# Fitting a nanobody to Pal

A protein surface that mixes charged, polar and nonpolar groups poses a chemical puzzle: a binder must cover the greasy patches without stranding a charge or a hydrogen-bonding group away from water. Here that surface belongs to Pal, the bacterial peptidoglycan-associated lipoprotein, and the binder is a nanobody.

Target sequence: MDLNTKTLDEINKESPLQPVFFNLDSAEIAEDGQSALQQNSEILEQYDNWVVTVEGHCDERGTAEYNLALGERRALAARNYLVSLGIPADRVKTVSYGKEFPFDPGHSEDAWSKNRRAHFVVTGK

Starting nanobody: EVQLVESGGGLVQAGGSLRLSCAASGFISSIYSMDWYRQAPGKQRVVVASIRSSGETRYSNSVKGRFTISRDNAKNTVYLQMNSLKPEDTAVYYCAALVFTSGGQIVPYWGQGTQVTVSS

Predicted structure:
């Protein structure tokens, strides 16, 4: 299916780009994250008109200020990895939301692991 | 430059409602989102609602189900409808425009803020 015929909202509902998940207090790109970014880079090469925004997210533990900074480090790490794979820097934007927009609002490791992520949104085509 | 002017704040009893407005003017070429933040006394400024340029909305857990962010593109205005207000919602509310830079970062432009006070 050619996603370029869809609106940005429709594209993002299909979730074509994989998130990168992180360990507690870390912005390191582990092997699973490297694999996700490789797959994302292939999609971004297929759709070379897309601009993406990387949202940095954290689980609920810690202060809002700490997590805002950690989210920024996570988003930048994911962006820099894509750039190292050959994606032009001007196609990849970053923002941090810290702990404010959890993907799972629960209070267990299952929920927290889902919230520690760099999340990809297609924001231009 | 983007200029943002908030309005609609005030004093309201718990359980009440307020509607905040944020009028945007100036050159707005590459907006990622328009967000509402709040800052309670002695606390850090935190995002409570976001509306992307696509229209997609997101809410913090503390306001989900009670607040609604919306946008009127013809007026370049973003609104925050705040229902079922609680004393914990007392804060200065800031509108932010998150704008793409040429360097690949998203940078917020802030309004001056509008005070919301919820009495018990």
């Amino acid at each position: 299916m050619d996603l370029n015929t869809k609106t940005l909202d429709e594209i993002n509902k299909e979730s074509p780009l994989q998130p990168v998940f992180f360990n507690l207090d870390s912005a390191e790109i582990a092997e699973d994250g490297q694999s996700a970014l490789q797959q994302n880079s292939e999609i971004l090469e297929q759709y070379d008109n897309w601009v993406v925004t990387v949202e940095g997210h954290c689980d609920e533990r810690g202060t809002a200020e700490y997590n805002l900074a950690l989210g920024e480090r996570r988003a930048l790490a994911a962006r820099n990895y894509l750039v190292s794979l050959g994606i032009p820097a001007d196609r990849v934007k970053t923002v941090s939301y810290g702990k404010e927009f959890p993907f799972d609002p629960g209070h267990s490791e299952d929920a927290w692991s889902k919230n520690r992520r760099a999340h990809f949104v297609v924001t231009g085509k | 430059e983007v200029q943002l002017v908030e309005s609609g704040g005030g004093l309201v009893q718990a359980g009440g409602s307020l509607r905040l407005s944020c009028a945007a003017s100036g050159f707005i070429s590459s907006i990622y989102s328009m967000d509402w933040y709040r800052q309670a006394p002695g606390k850090q400024r935190v995002v409570v609602a976001s509306i992307r340029s696509s229209g997609e909305t997101r809410y913090s857990n503390s306001v989900k189900g009670r607040f609604t962010i919306s946008r009127d593109n013809a007026k370049n205005t973003v609104y925050l409808q705040m229902n079922s207000l609680k004393p914990e919602d007392t804060a200065v509310y800031y509108c932010a425009a998150l704008v793409f830079t040429s360097g690949g970062q998203i940078v917020p432009y802030w309004g001056q803020g509008t005070q919301v006070t919820v009495s018990s």

All structures and binding outcomes here are computational predictions, not measurements. Residues are numbered sequentially along each chain, without an antibody numbering scheme. Every swap is in the binder, whose binding loops are CDR1, CDR2 and CDR3. Each mutant is made from and compared with the parent sequence, the best design so far. The starting nanobody has no reliably predicted position on Pal.

## The three binding loops

Problem: What happens when Y32R puts a positive charge in CDR1 and I106V shortens a CDR3 side chain?

Solution: The mutant underperforms in silico. Neither it nor the parent sequence docks convincingly, so contacts cannot explain the difference.

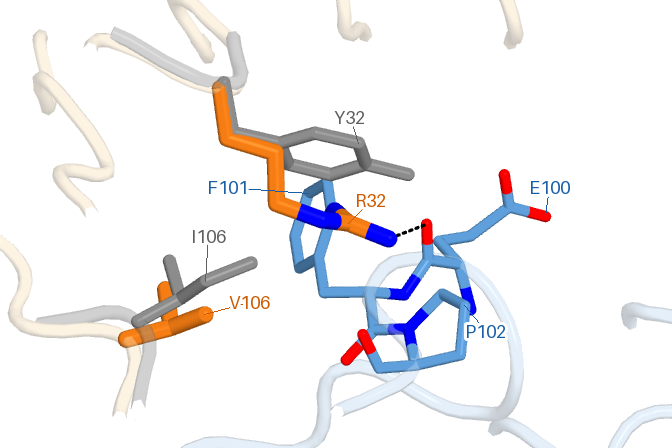
Y32R and I106V near Pal's Glu100, Phe101 and Pro102, with the old binder laid onto the new pose, old side chains gray, new ones orange and target residues blue. Dashes in these pictures mark polar contacts in a single prediction; only those that persist from model to model count as bonds in the text.

Problem: Do the polar swaps S33N in CDR1 and R58K in CDR2 help?

Solution: This pair underperforms in silico. Lysine preserves arginine's charge, but the placement remains too uncertain to blame either swap.

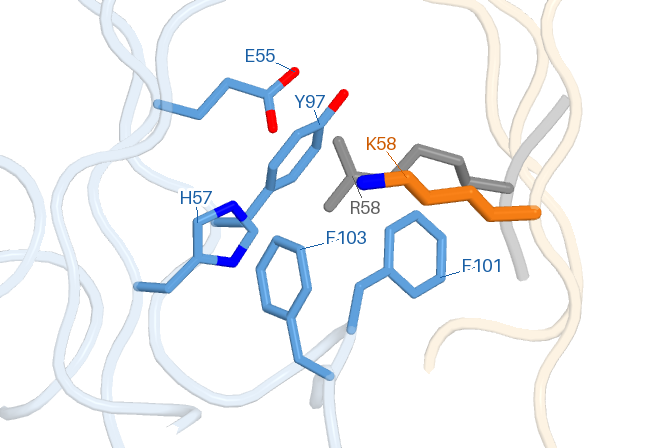
R58K with Pal's Glu55, His57, Tyr97 and Phe101.

Problem: How do two bulky tryptophans fare, R58W in CDR2 and G104W in CDR3?

Solution: In silico, they underperform the parent sequence. The added aromatic surface yields no dependable interface to interpret.

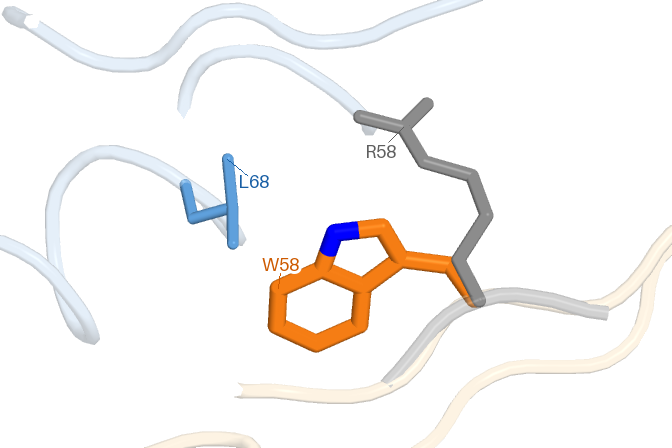
R58W near Pal's Leu68, with the old binder laid onto the new pose.

Problem: What comes of removing a CDR2 side chain with S54G?

Solution: The mutant outperforms the starting nanobody in silico and becomes the parent sequence. The binder now has a credible position, with its Gly54 just grazing Pal's Asp9. So faint a contact suggests that the benefit lies in extra room, or in the backbone turns that glycine permits.

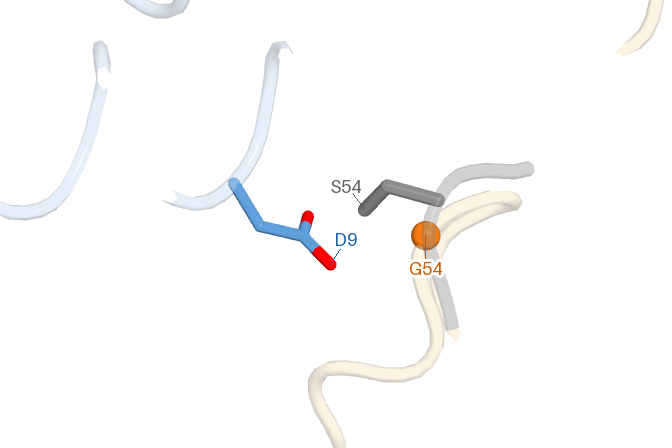
S54G beside Pal's Asp9.

## Pal's strands and neighboring loop

Problem: Is there a gain from aromatic rings, R58Y in CDR2 and I106F in CDR3?

Solution: The mutant underperforms by a wide margin in silico. In the parent sequence, Arg58 forms a salt bridge with Pal's Glu55 and rests against Pal's Tyr97 and Phe101. The binder's Ile106 fits against Pal's Thr53, Lys93 and Val95, with a backbone hydrogen bond to Thr94. The mutant no longer docks reliably, perhaps through lost charge pairing, crowding or both.

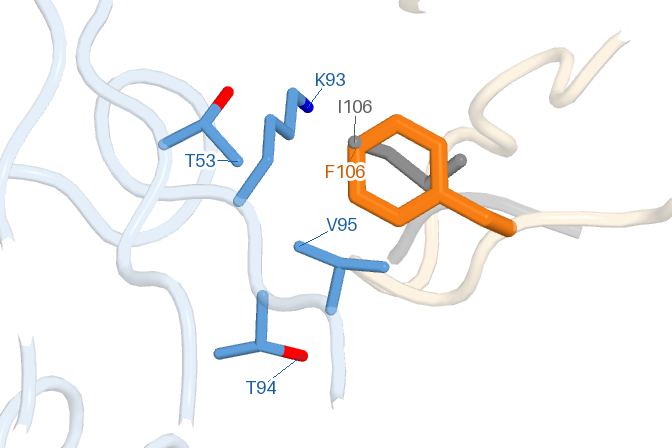
I106F with Pal's Thr53, Lys93, Thr94 and Val95.

Problem: What if D35V removes an acid from CDR1 while T101E adds one to CDR3?

Solution: The result underperforms badly in silico. The binder's Asp35 hydrogen-bonds to Pal's Tyr97, while its Thr101 only brushes Pal's Lys93. Valine's side chain cannot make that bond, a possible reason why the mutant's placement becomes uncertain, though neither swap is tested alone.

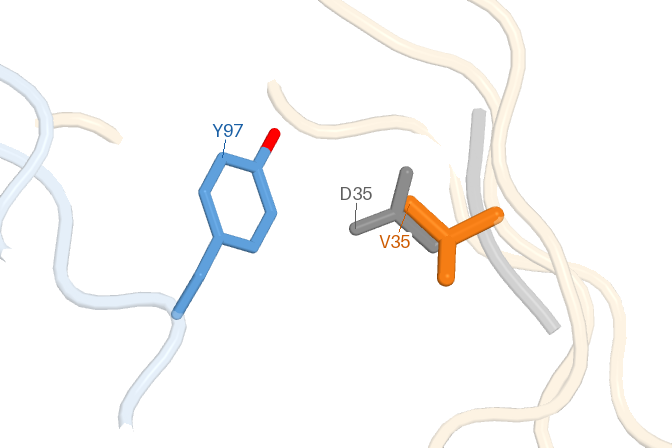
D35V beside Pal's Tyr97.

Problem: How does the binder take S50M in CDR2 with F100L in CDR3?

Solution: It underperforms in silico. Before the swaps, its Ser50 lies against Pal's Phe101, and its Phe100 against Pal's Lys93 and Thr123. Afterward, no trustworthy arrangement emerges. Methionine may be too long, or leucine a poor substitute for a flat ring.

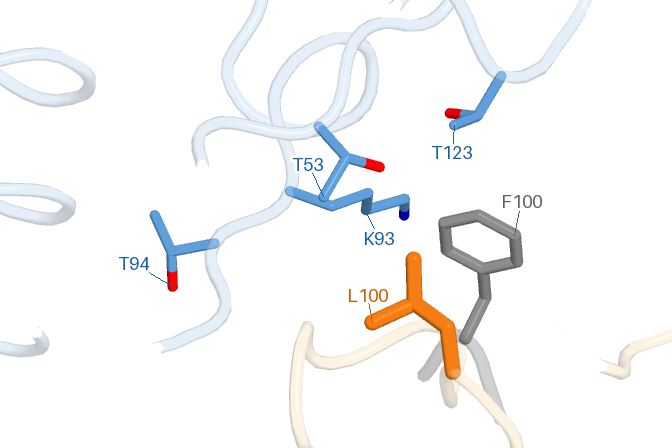
F100L with Pal's Thr53, Lys93, Thr94 and Thr123.

Problem: What follows from R52N in CDR2 together with G104Y in CDR3?

Solution: This mutant far outperforms the parent sequence in silico, and both swaps are carried forward. The binder's Tyr104 keeps glycine's backbone hydrogen bond to Pal's Thr94 and adds packing against that residue and Pal's helical Leu76 and Arg79. Its Asn52 gives up arginine's salt bridge to Pal's Glu55 and scarcely reaches Pal's Val121. The binder's Glu56 gains a hydrogen bond to Pal's His119 but sits near the like-charged Glu55. The ring's packing seems the likelier benefit, although the swaps arrive together.

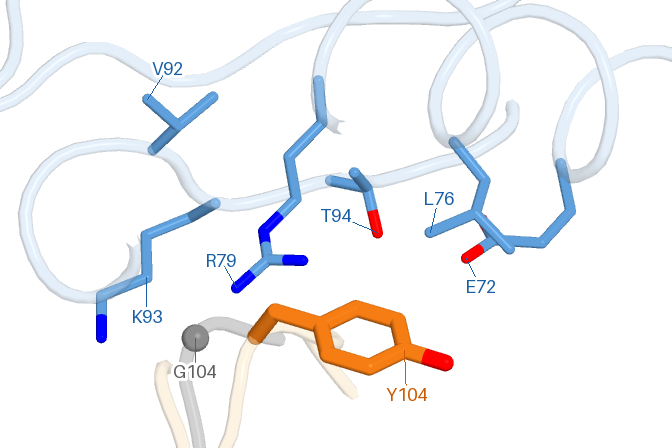
G104Y with Pal's Glu72, Leu76, Arg79 and Thr94.

## Where CDR3 and CDR1 meet Pal

Problem: Does a more polar CDR3, with F100Y and Y104D, suit the site?

Solution: In silico, it underperforms heavily. The binder's Tyr100 still lies against Pal's Lys93 and adds a hydrogen bond to Pal's Thr53. Its Asp104, however, loses the helix contacts and hardly meets Pal's Thr94. Plausibly, a new hydrogen bond cannot repay the lost ring.

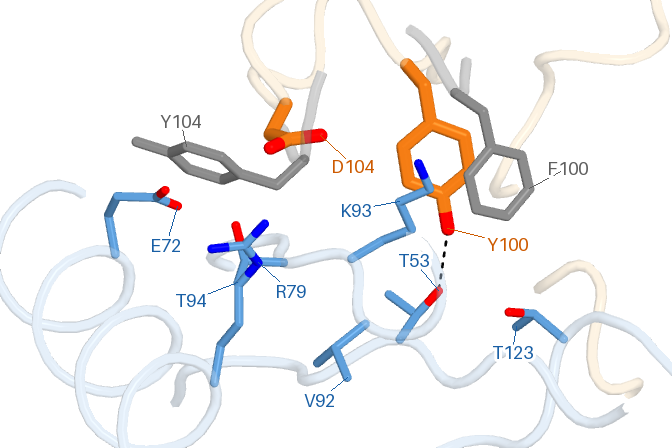
Y104D and F100Y with Pal's Thr53, Arg79, Lys93 and Thr94.

Problem: What does S33R do on its own in CDR1?

Solution: The mutant underperforms sharply in silico. Like serine, the binder's Arg33 hydrogen-bonds to Pal's Tyr97, and it also presses against that residue. But the binder shifts, parting its Val47 from Pal's Glu100 and its Leu98 from Tyr97. The long side chain apparently makes its contact at the expense of the wider fit.

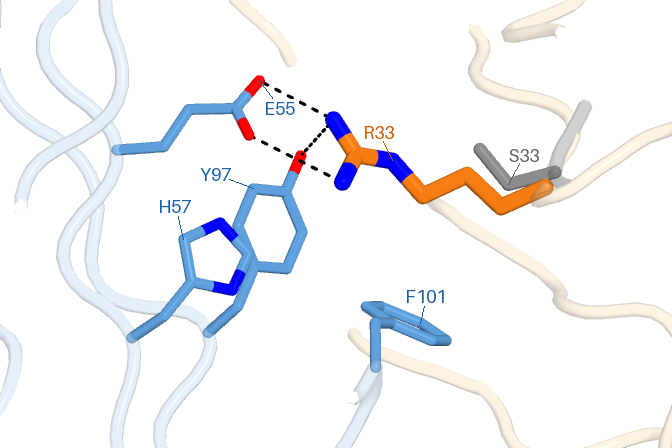
S33R with Pal's Glu55, His57, Tyr97 and Phe101, with the old binder laid onto the new pose.

Problem: Can a long, flexible lysine serve in CDR3, through Y104K?

Solution: The lysine mutant underperforms in silico. The binder's Lys104 holds no lasting contact where tyrosine covers Pal's Leu76, Arg79 and Thr94, and neighboring backbone hydrogen bonds disappear. This lone swap shows that position 104 matters in the predictions, probably through ring packing. Repulsion from Pal's Arg79 may add to the cost.

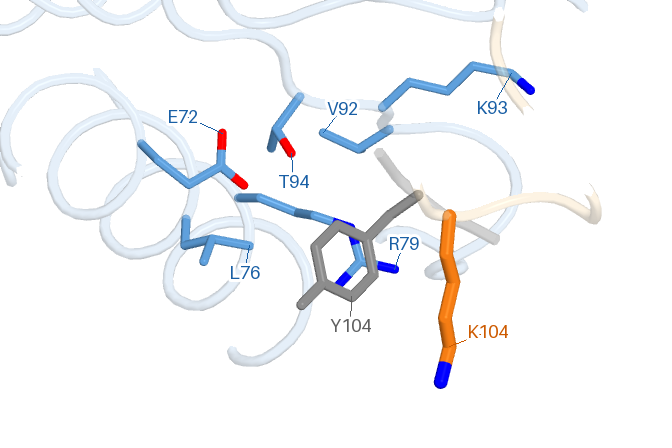
Y104K with Pal's Glu72, Leu76, Arg79 and Thr94.

Problem: How about a branched, nonpolar residue in CDR1, with S33I?

Solution: This swap underperforms by a large margin in silico, and the docking becomes unreliable. Isoleucine lacks the hydroxyl for serine's hydrogen bond to Pal's Tyr97. Since arginine keeps a bond and also fares poorly, the position seems to need both small size and polarity.

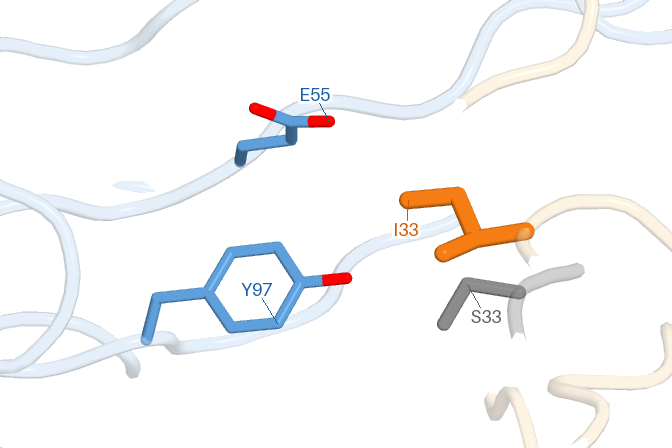
S33I beside Pal's Glu55 and Tyr97.

## The CDR2 and CDR3 flanks

Problem: What is the effect of G55Y in CDR2 with Q105H in CDR3?

Solution: The mutant roughly matches the parent sequence in silico and is not kept. The binder's Tyr55 trades glycine's backbone hydrogen bond to Pal's Asp9 for packing against Pal's Leu8 and Asp9. Its His105 drops glutamine's bond to Pal's Glu72. CDR3 also loses backbone bonds to Pal's Lys93 and Thr94, which suggests that those alone do not decide the outcome.

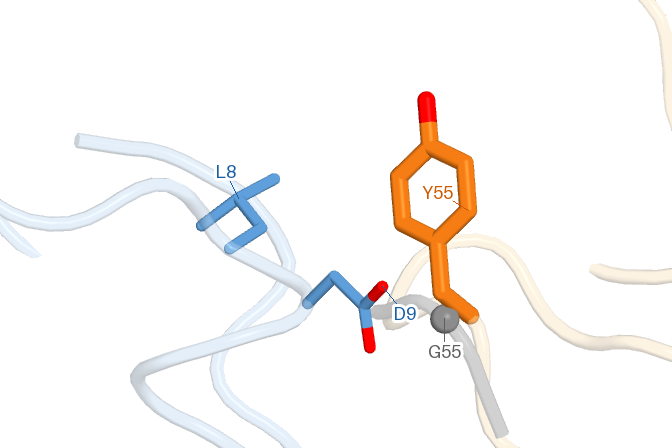
G55Y beside Pal's Leu8 and Asp9.

Problem: What if G54S restores the CDR2 serine while Q105G strips a CDR3 side chain?

Solution: The pair underperforms severely in silico. The binder's Ser54 leans on Pal's Leu8 and Asp9, losing glycine's backbone hydrogen bond to Pal's Asn12. Its Gly105 gives up the bond to Pal's Glu72. The earlier gain from S54G makes serine a suspect, though a more flexible CDR3 could contribute.

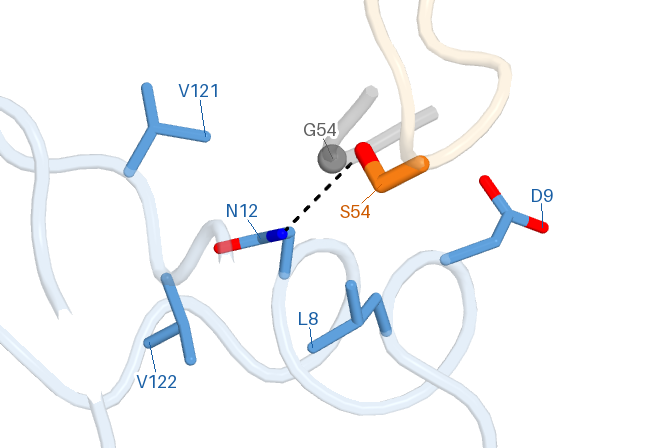
G54S with Pal's Leu8, Asp9 and Asn12.

Problem: How do a charge reversal in CDR2, R58D, and a polar swap in CDR3, I106T, turn out?

Solution: Together they greatly underperform in silico, leaving no dependable placement. The binder's Arg58 pairs with Pal's Glu55 and hydrogen-bonds to Pal's His119, whereas aspartate would face acid with acid. Threonine offers less nonpolar surface than the binder's Ile106 to Pal's Thr53 and Val95. Either change could be responsible.

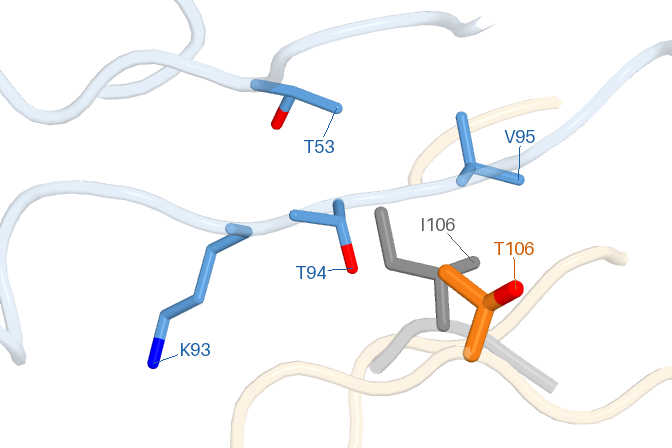
I106T with Pal's Thr53, Lys93, Thr94 and Val95, with the mutant laid onto the earlier design's pose.

Problem: What does the CDR2 swap G55Y do alone?

Solution: It performs about level in silico, so the parent sequence stays. Packing against Pal's Leu8 and Asp9 again replaces the backbone hydrogen bond, apparently an even trade. By comparison, the earlier Q105H also looks close to neutral.

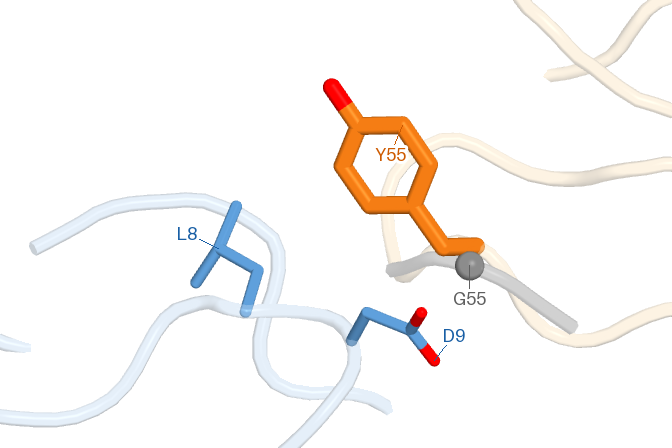
G55Y with Pal's Leu8 and Asp9.

Problem: What happens when F100L and Y104S replace two CDR3 rings?

Solution: The mutant underperforms steeply in silico. The binder's Leu100 loses phenylalanine's packing against Pal's Lys93. Its Ser104 hydrogen-bonds to Pal's Glu72 and touches Thr94 but leaves Pal's Leu76 and Arg79. Once more, a polar contact seems a poor exchange for aromatic packing, though each swap's share is unknown.

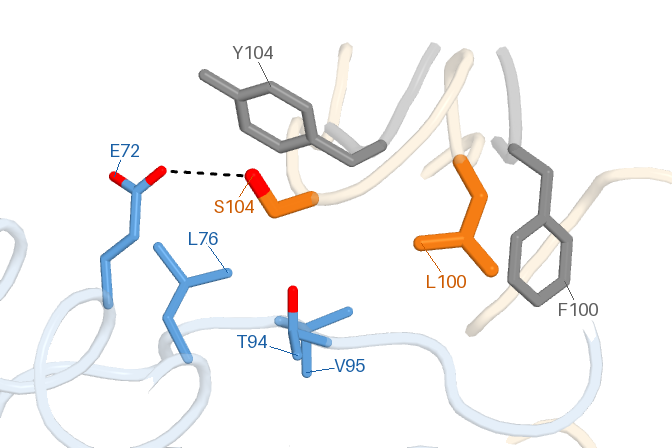
Y104S and F100L with Pal's Glu72, Leu76, Thr94 and Val95, with the old binder laid onto the new pose.

Problem: How does N52R in CDR2 fare alongside V107I in CDR3?

Solution: In silico, the mutant far outperforms the parent sequence, and both swaps are kept. The binder's Arg52 regains its salt bridge to Pal's Glu55 and its packing against Pal's Val121. The binder's Glu56 leaves Pal's His119 and the like-charged Glu55. Neither valine nor isoleucine at binder position 107 contacts Pal consistently, so arginine is the likelier cause, though an indirect effect of isoleucine remains possible.

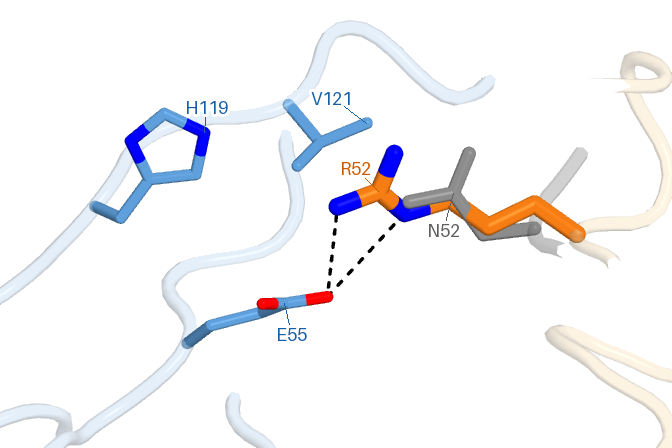
N52R with Pal's Glu55, His119 and Val121.

## The whole interface

That last mutant is the best overall. It differs from the start by S54G, G104Y and V107I, far outperforms it in silico, and has a confidently predicted interface.

Final nanobody: EVQLVESGGGLVQAGGSLRLSCAASGFISSIYSMDWYRQAPGKQRVVVASIRSGGETRYSNSVKGRFTISRDNAKNTVYLQMNSLKPEDTAVYYCAALVFTSGYQIIPYWGQGTQVTVSS

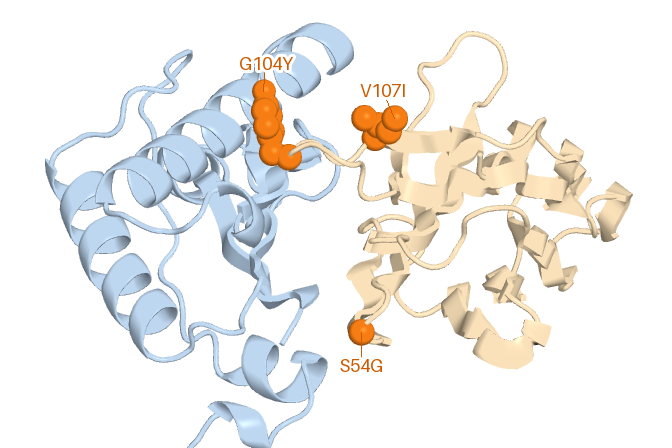
The final complex, with Pal pale blue, the binder pale orange and side chains that differ from the start as orange spheres.

What does Pal want from a binder? On the evidence of single swaps, the predictions favor glycine at binder position 54, a small, polar serine at 33 facing Pal's Tyr97, and tyrosine at 104 across Pal's Leu76, Arg79 and Thr94.

With less certainty, because these swaps come in pairs, they favor the binder's Arg52 and Arg58 around Pal's Glu55, its Asp35 bonded to Pal's Tyr97, and its compact Ser50 against Pal's Phe101. Along Pal's strands, they favor the binder's aromatic Phe100 and branched, nonpolar Ile106. Binder positions 55 and 105 appear to tolerate tyrosine and histidine, respectively.

The predictions argue against bulk at binder position 33, small or charged replacements for its Tyr104, and acids facing Pal's Glu55. They also discourage buying a new hydrogen bond at the cost of the packing around it.